# Shaping an antibody against the RimM PRC barrel

The antibody in this study covers a patch of strands and neighbouring loops, part hydrophobic and part acidic, on the PRC barrel domain of ribosome maturation factor RimM from Heliobacterium modesticaldum. Every structure and change in binding described here comes from computation, not experiment.

Target sequence: PDSYYHFQLEGLSVFTEAGERLGQIEEILETGSNDVYVVRQASPPGEVLIPALKSVVLKVDLAAGTMTVRLPDGL

Starting Fv: VH: QVQLVQSGAEVKKPGASVKVSCKGSGYRFLFYIAHWVRQAPGQRLEWIGEILIIIASPYYNQKFKGRVTLTVDISASTAYMELSSLRSEDTAVYYCARAGVHRHSFFAMGVWGQGTLVTVSS VL: DVVMTQSPLSLPVTPGEPASISCRSSQSLVDSRGRNLLNWYLQKPGQSPQLLIYGASNRHSGVPDRFSGSGSGTDFTLKISRVEAEDVGVYYCMQYVKRRQTFGQGTKVEIK

The predicted pose of the binder on its target:
Amino acid sequence: PDSYYHFQLEGLSVFTEAGERLGQIEEILETGSNDVYVVRQASPPGEVLIPALKSVVLKVDLAAGTMTVRLPDGL
Amino acid sequence: QVQLVQSGAEVKKPGASVKVSCKGSGYRFLFYIAHWVRQAPGQRLEWIGEILIIIASPYYNQKFKGRVTLTVDISASTAYMELSSLRSEDTAVYYCARAGVHRHSFFAMGVWGQGTLVTVSS
Amino acid sequence: DVVMTQSPLSLPVTPGEPASISCRSSQSLVDSRGRNLLNWYLQKPGQSPQLLIYGASNRHSGVPDRFSGSGSGTDFTLKISRVEAEDVGVYYCMQYVKRRQTFGQGTKVEIK
């Protein structure tokens, strides 16, 4: 049931399950398999790639403006 | 310092397989794409494929699909490229590279490994 | 596949002089947002390739300002305003518009 248009997701703050803020979604890449969220960090400066998979994207809260993601163990 | 360190040179016979490793350090390995590119003697660079590390999701140049397998070991921060059914024309230097994620440079290969020479001869 | 064609293939230069390398694609490299999805790489003798220019005109970090990229659509140019001895090597353009990335033939720049 949870499908989102790209405009709904751009700008969301992305957090890990542990509460670490990874940054905001700056762009969504349409790949040959899954969409990839480009998450821009300001401090430290950088970008990270988050795949749009149910095993990775755990929660999207549009009212709060947040997305919660799960990273593999050991990271 | 961000770096990619590849495994050493290999000599193989036709029909064999080779597996090249690429260990990343100095960055959050999981959050990037690893690319593989080769260069036969005197030839242009040729893109083999890429792997989205966080989900180990490969995407291959159709020319190599069926003979190449890209994998990762996230805990070891290492990407692998295995090429099977080797032929003499597969003799080349094989490079791994990390893609830049800058907004205007999607898939730009800003960090490269030192290269791994694979020689296929009978 | 998108075919990338470079000219010249060999470019002997005198240090201090300008150099210009052309790259032409068989189809437009402009994406839906108006970006030109073309990169330039340099492979110095005995070394791995290194990124010079991304998105047709943006210098990668640490690349001297004597290097500049320009062009749009199907025609692109890399310019070196004053060639230095360390600039010798093979220059490649690369497109990534369809994710199946392809390189030009390379332009060998050497000191004459």

Residues are numbered sequentially along each chain. Antibody residues are marked VH or VL, and unmarked ones are the target's. Each candidate is built from and compared with the template, the best design so far.

## 1. VH F31E, V101A and F106R

What follows from replacing three hydrophobic residues in CDR-H1 and CDR-H3? The predicted effect is negative.

In the template, VH Phe31 rests against Leu22, Val48, Ile50 and Leu71, VH Val101 against Glu47, and VH Phe106 against Leu29. The candidate has no reliable pose. Charges probably suit those nonpolar surfaces poorly, though no single mutation can be blamed.

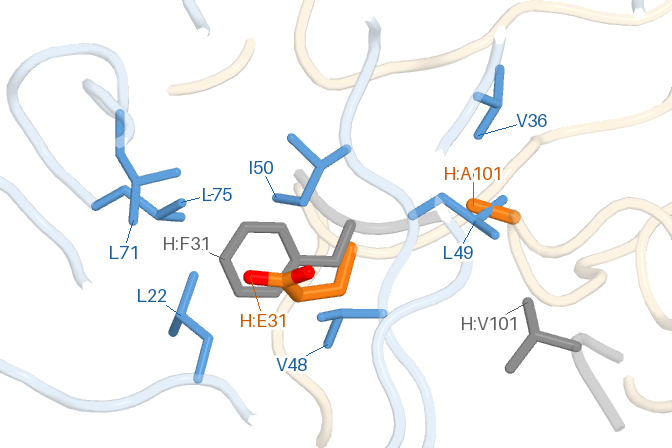
VH F31E and V101A overlaid on the template's pose near Leu22, Val48 and Leu49, with old side chains gray, new ones orange and target residues blue. Each close-up shows one of several predicted models, with close polar atoms joined by dashes; the discussion ignores those that don't recur across predictions.

## 2. VH R28H and S57R, VL R35Y

Can two arginines go if another appears elsewhere? This candidate is far less likely to bind, by the model.

The mutations remove the salt-bridge partners of Glu20 (VH Arg28) and Glu27 (VL Arg35), while VH Ser57 has no stable contact to lose. Broken charge pairs may explain why the model cannot place the antibody.

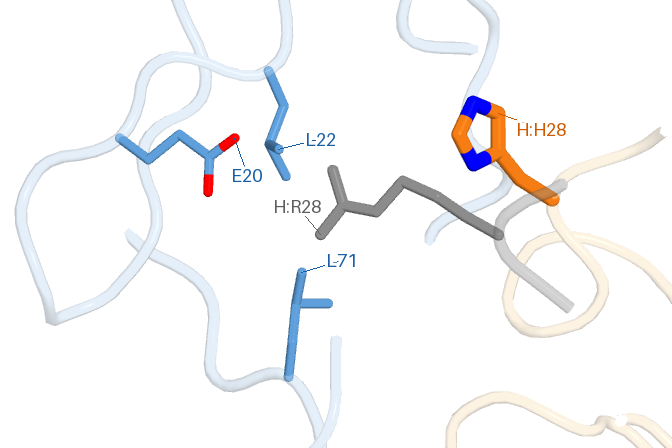
VH R28H beside Glu20, Leu22 and Leu71.

## 3. VH R28Y

What does tyrosine alone do at this CDR-H1 position? It is predicted to impair binding severely.

Tyrosine can donate a hydrogen bond but lacks arginine's positive charge. The pose becomes uncertain with this one mutation, suggesting that the Glu20 salt bridge is an anchor.

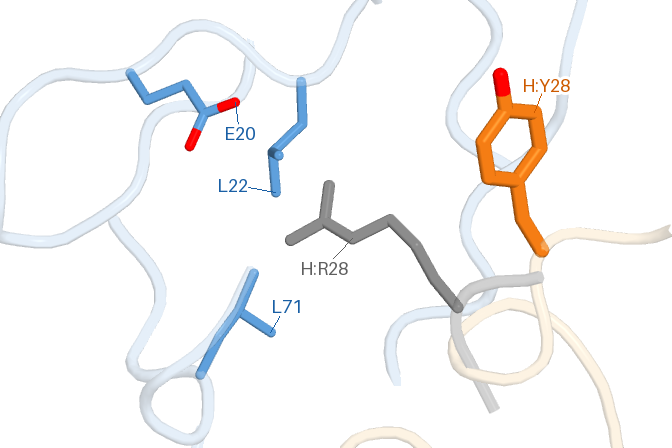
VH R28Y beside Glu20, Leu22 and Leu71.

## 4. VH R28Y and L30I, VL R35Y

Does the same tyrosine fare differently in company? The candidate underperforms heavily in silico.

Two salt-bridging arginines go, and isoleucine reshapes VH Leu30, which lies against Leu71, Pro72 and Leu75. No dependable pose emerges. Since VH R28Y is so costly alone, little can be learned about its companions.

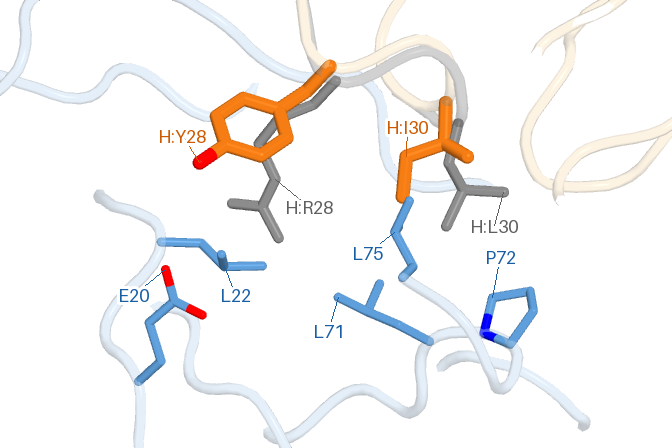
VH L30I and R28Y overlaid on the template's pose near Glu20, Pro72 and Leu75.

## 5. VH R28P

How does proline compare with arginine? The predicted effect is strongly negative.

Proline cannot pair with Glu20, and the antibody's placement is again unresolved. Backbone restriction may contribute, but lost charge and reach would explain both this result and tyrosine's.

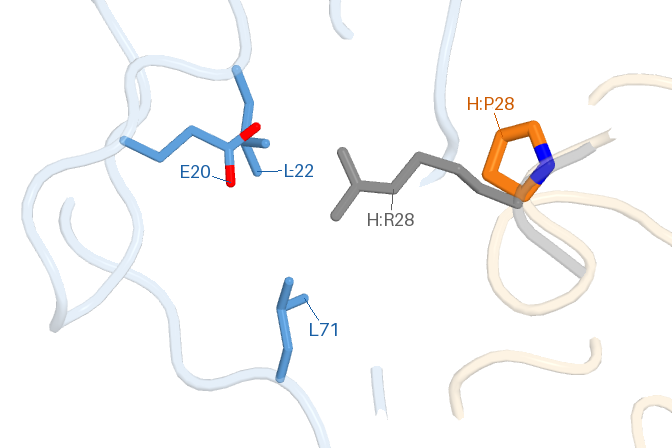
VH R28P overlaid on the template's pose near Glu20, Leu22 and Leu71.

## 6. VL R99K

Does exchanging one basic residue for another in CDR-L3 matter? The mutation is predicted to improve binding, and this candidate becomes the template.

The arginine only grazes Thr31 and Ser33, and the lysine holds no lasting contact, so local interactions do not explain the gain. Elsewhere, VH Tyr32 gains packing with Glu47, VH Leu52 with Val36 and VH Tyr59 with Gly32, while VH Leu30 leaves Leu71 and VH Ile55 leaves Leu53.

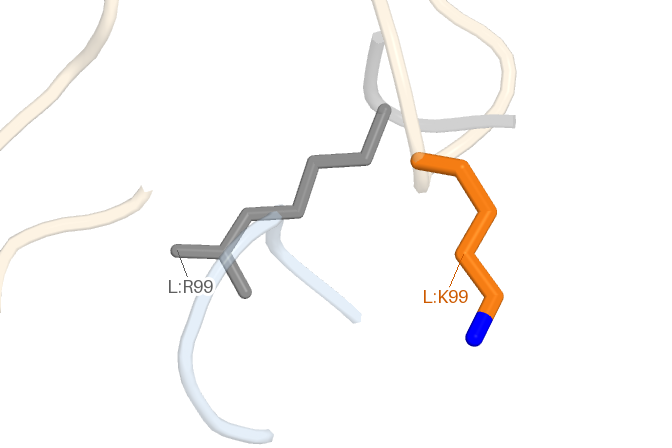
VL R99K, with the old binder overlaid on the new pose and no target residue near enough to draw.

## 7. VH Y32P and E50A, VL R33E

What happens when three polar side chains change across three loops? Binding becomes much less likely, by the model.

In the template, VH Tyr32 and VH Glu50 hydrogen-bond to the backbones of Glu47 and Gly32 respectively, and VL Arg33 pairs with Glu27. The candidate lacks a trustworthy pose. Repulsion between the new glutamate and Glu27 is one plausible cause, alongside lost hydrogen bonds.

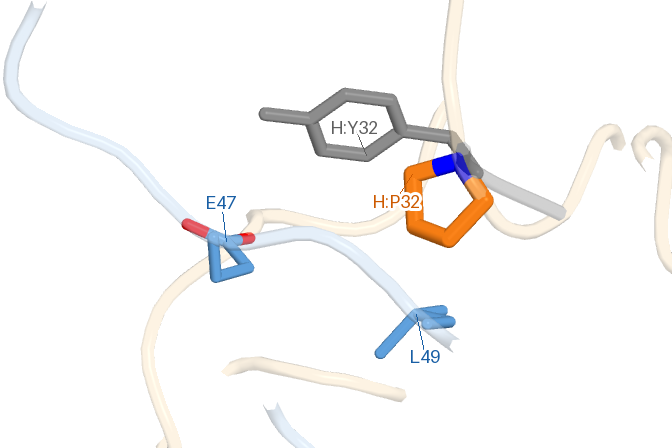
VH Y32P overlaid on the template's pose near Glu47 and Leu49.

## 8. VH Y32H and R103V

How do smaller side chains in CDR-H1 and CDR-H3 fare? The pair underperforms in silico.

VH His32 merely brushes Glu47 and Leu49, giving up tyrosine's hydrogen bond and packing. VH Val103 meets Glu27, whereas the arginine, salt-bridged in the starting design, has no steady partner in this template. That gain seems outweighed, as VH Leu52 also loses Val36 and VH Val101 loses its backbone hydrogen bond to Glu47.

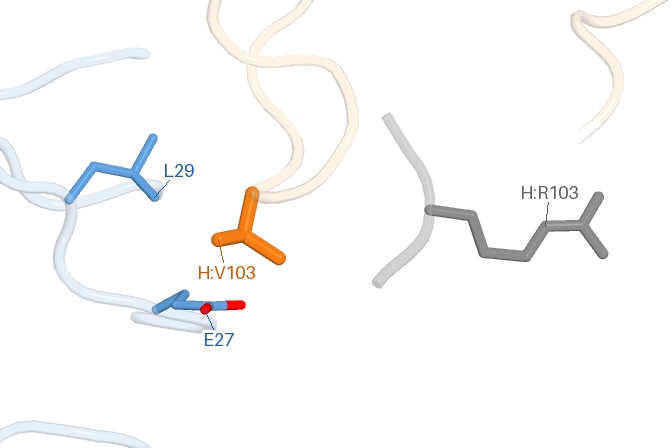
VH R103V near Glu27 and Leu29, with the old binder overlaid on the new pose.

## 9. VH F31L, VL R33K and K98Q

What do three fairly conservative mutations add up to? They are predicted to impair binding greatly.

Leucine offers the hydrophobic patch around Val48 less surface than VH Phe31, and lysine may not reproduce the bridge from VL Arg33 to Glu27. VL Lys98 has no persistent contact, though glutamine removes a positive charge. Without a credible pose, these possibilities remain open.

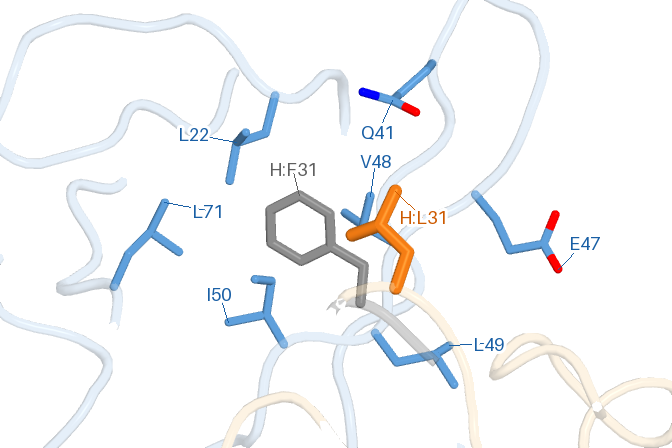
VH F31L overlaid on the template's pose near Leu22, Val48, Ile50 and Leu71.

## 10. VH R28Q, VL R33T

Can neutral polar residues stand in for arginines? The predicted effect is sharply negative.

Neither glutamine nor threonine can form the template's salt bridges to Glu20 and Glu27, and the model finds no convincing arrangement. This fits a need for charge at VH position 28, although the VL mutation may contribute.

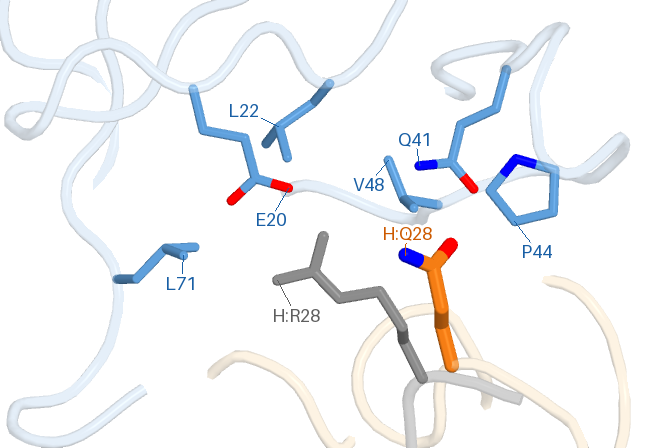
VH R28Q overlaid on the template's pose near Glu20, Leu22 and Gln41.

## 11. VH F31L and G100R, VL K98Q

What if two mutations from candidate 9 accompany a new CDR-H3 arginine? The combination underperforms by a wide margin in silico.

VH Gly100 only skims Glu47, and with the candidate's pose in doubt, the arginine's contacts are unknown. Sharing VH F31L and VL K98Q with candidate 9 casts suspicion on that pair without isolating either.

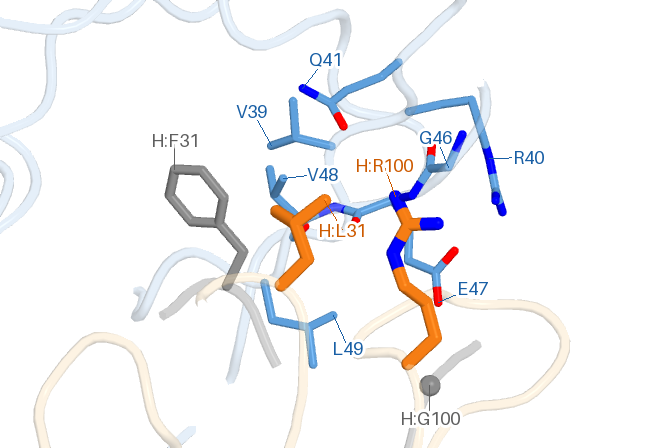
VH F31L and G100R overlaid on the template's pose near Glu47, Val48 and Leu49.

## 12. VH F31L, Y32H and I54M

What comes of two smaller CDR-H1 residues plus a CDR-H2 methionine? The candidate is more likely to bind, by the model, and all three mutations enter the template.

VH Met54 keeps isoleucine's contacts with Pro51 and Pro72 and also reaches Val56 and Leu71. VH Leu31 retains Val48 and the backbone hydrogen bond with Leu49, while VH His32 trades Glu47 for Val48. Elsewhere, VH Ile55 regains Leu53, VH Ser57 bonds to Ser33 and VL Lys99 meets Glu30, though VH Ile74 leaves Pro72.

The flexible methionine may compensate for phenylalanine's lost packing, but it is never tested alone.

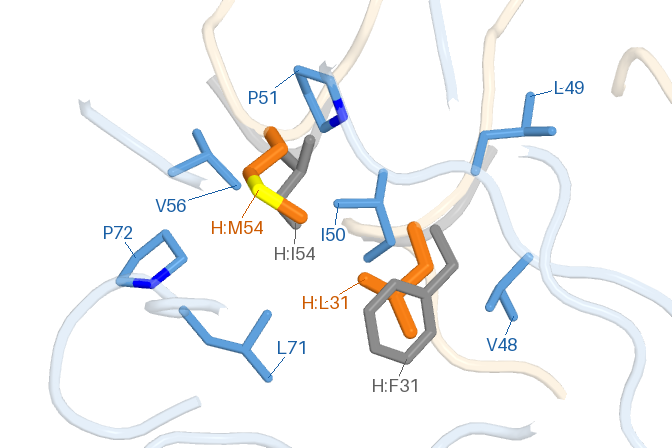
VH I54M and F31L beside Val48, Pro51, Val56, Leu71 and Pro72.

## 13. VH I55L and V101I

Are similar aliphatic residues interchangeable here? These swaps are predicted to impair binding drastically.

In the template, VH Ile55 sits against Pro51 and Leu53, and VH Val101 lightly touches Val38, Arg40, Glu47 and Leu49. The candidate cannot be placed reliably. Both sites stay hydrophobic, so altered branching or added bulk is the likelier problem.

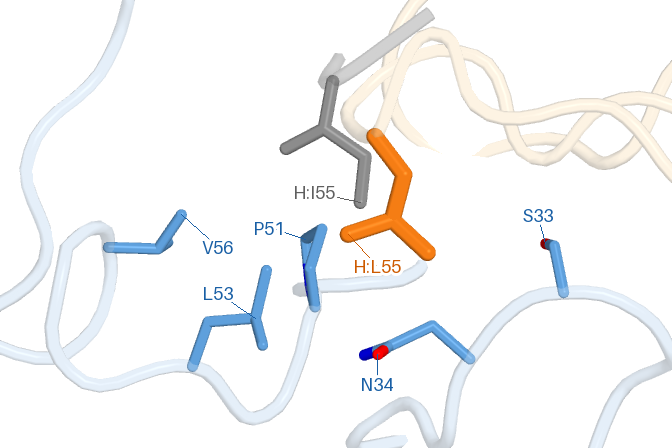
VH I55L overlaid on the template's pose near Asn34, Pro51 and Leu53.

## 14. VH L52I, VL K99Y

How about shifting a branch in CDR-H2 and adding a ring in CDR-L3? This candidate outperforms the template in silico and replaces it.

VH Ile52 lies against Asn34, where leucine contacts Val36 and Pro51. VL Tyr99 keeps lysine's packing with Thr31 and Gly32 but surrenders its Glu30 salt bridge. VH Ile55 and VH Ser57 also engage Asn34, and VH Ser105 reaches Glu27. A closer fit around the Asn34 loop may outweigh the lost charge pair.

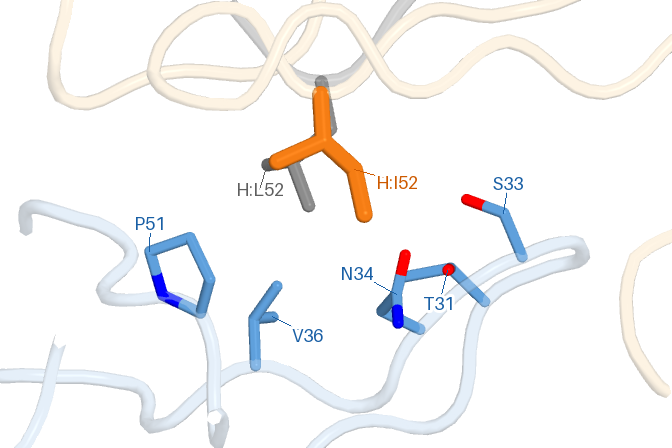
VH L52I beside Asn34, Val36 and Pro51.

## 15. VH G100R and R103V, VL R33K

What results from relocating a CDR-H3 arginine while shortening a basic residue in CDR-L1? The predicted effect is large and negative.

VL Lys33 pairs with Glu10 instead of Glu27. VH Arg100, like glycine, scarcely reaches Glu47, and VH Val103 adds only glancing contacts. Links from VH to Val48 and Gly32 are lost, as is the packing of VH Ile52 with Asn34, suggesting a wider disturbance.

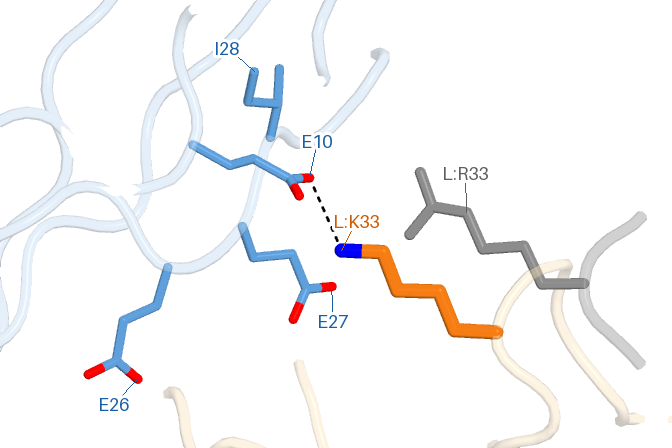
VL R33K beside Glu10, Glu26 and Glu27.

## 16. VH A99L, G100R and R103V

And if the same relocation comes with a neighbouring leucine instead? The predicted effect is positive, and the template takes all three mutations.

VH Arg100 now lies along Glu47 and forms a salt bridge with it. VH Leu99 brushes Leu29 and Leu49 as well as alanine's neighbour Glu47, and VH Val103 stays peripheral. VH Val101 gains Leu49 and VH Phe107 gains Leu29, while VH Arg28 loses a hydrogen bond to the Leu75 backbone.

The contrast with candidate 15 could reflect leucine positioning the loop, the retention of VL Arg33, or both.

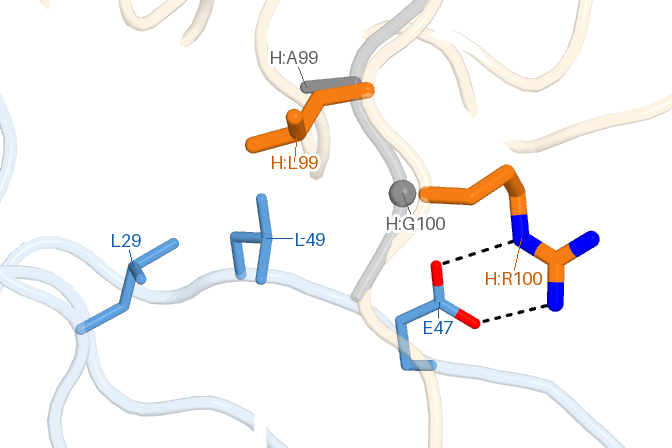
VH A99L and G100R beside Leu29, Glu47 and Leu49.

## 17. VH I33T, I55E and R100G

What happens when two isoleucines turn polar and the glycine returns? By the model, the candidate is far less likely to bind.

VH Thr33 gives up packing with Val36 and Leu49. VH Glu55 hydrogen-bonds to Asn34 but abandons Pro51 and Leu53, and the Glu47 salt bridge disappears. Among other shifts, VH Tyr59 and VH His104 gain hydrogen bonds, which apparently cannot repay these losses.

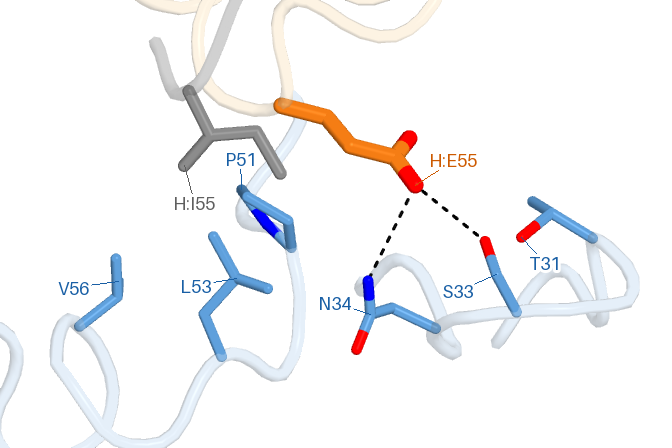
VH I55E beside Asn34, Pro51 and Leu53.

## What the target asks of a binder

Candidate 16 is the best overall and far outperforms the starting design in silico, with a confidently modelled interface. It carries VH F31L, Y32H, L52I, I54M, A99L, G100R and R103V, plus VL R99Y by way of lysine.

Final Fv: VH: QVQLVQSGAEVKKPGASVKVSCKGSGYRFLLHIAHWVRQAPGQRLEWIGEIIIMIASPYYNQKFKGRVTLTVDISASTAYMELSSLRSEDTAVYYCARLRVHVHSFFAMGVWGQGTLVTVSS VL: DVVMTQSPLSLPVTPGEPASISCRSSQSLVDSRGRNLLNWYLQKPGQSPQLLIYGASNRHSGVPDRFSGSGSGTDFTLKISRVEAEDVGVYYCMQYVKYRQTFGQGTKVEIK

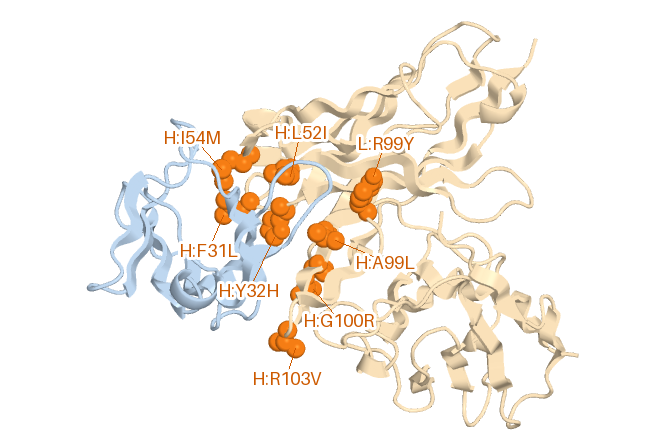
The final complex, with the target pale blue, the binder pale orange and side chains that differ from the start as orange spheres.

The predictions favor a hydrophobic centre: VH Leu31 on Val48 with its backbone bonded to Leu49, VH Ile33 and VH Val101 around Leu49, and VH Leu30, VH Met54 and VH Ile55 across the surface formed by Pro51, Leu53, Val56, Pro72 and Leu75. Beside it, VH Glu50, VH Ile52 and VH Ser57 fit the loop from Gly32 to Asn34 through hydrogen bonds and packing.

They also favor arginines facing the target's glutamates: VH Arg28 at Glu20, VL Arg33 at Glu27 and VH Arg100 at Glu47. Only the first is supported by single mutations, and the last depends on its context.

The clearest thing to avoid is replacing VH Arg28. Less certainly, because the mutations come in groups, the predictions disfavor replacing VL Arg33, putting charges on the hydrophobic patch, and reshaping VH Ile55 and VH Val101 together.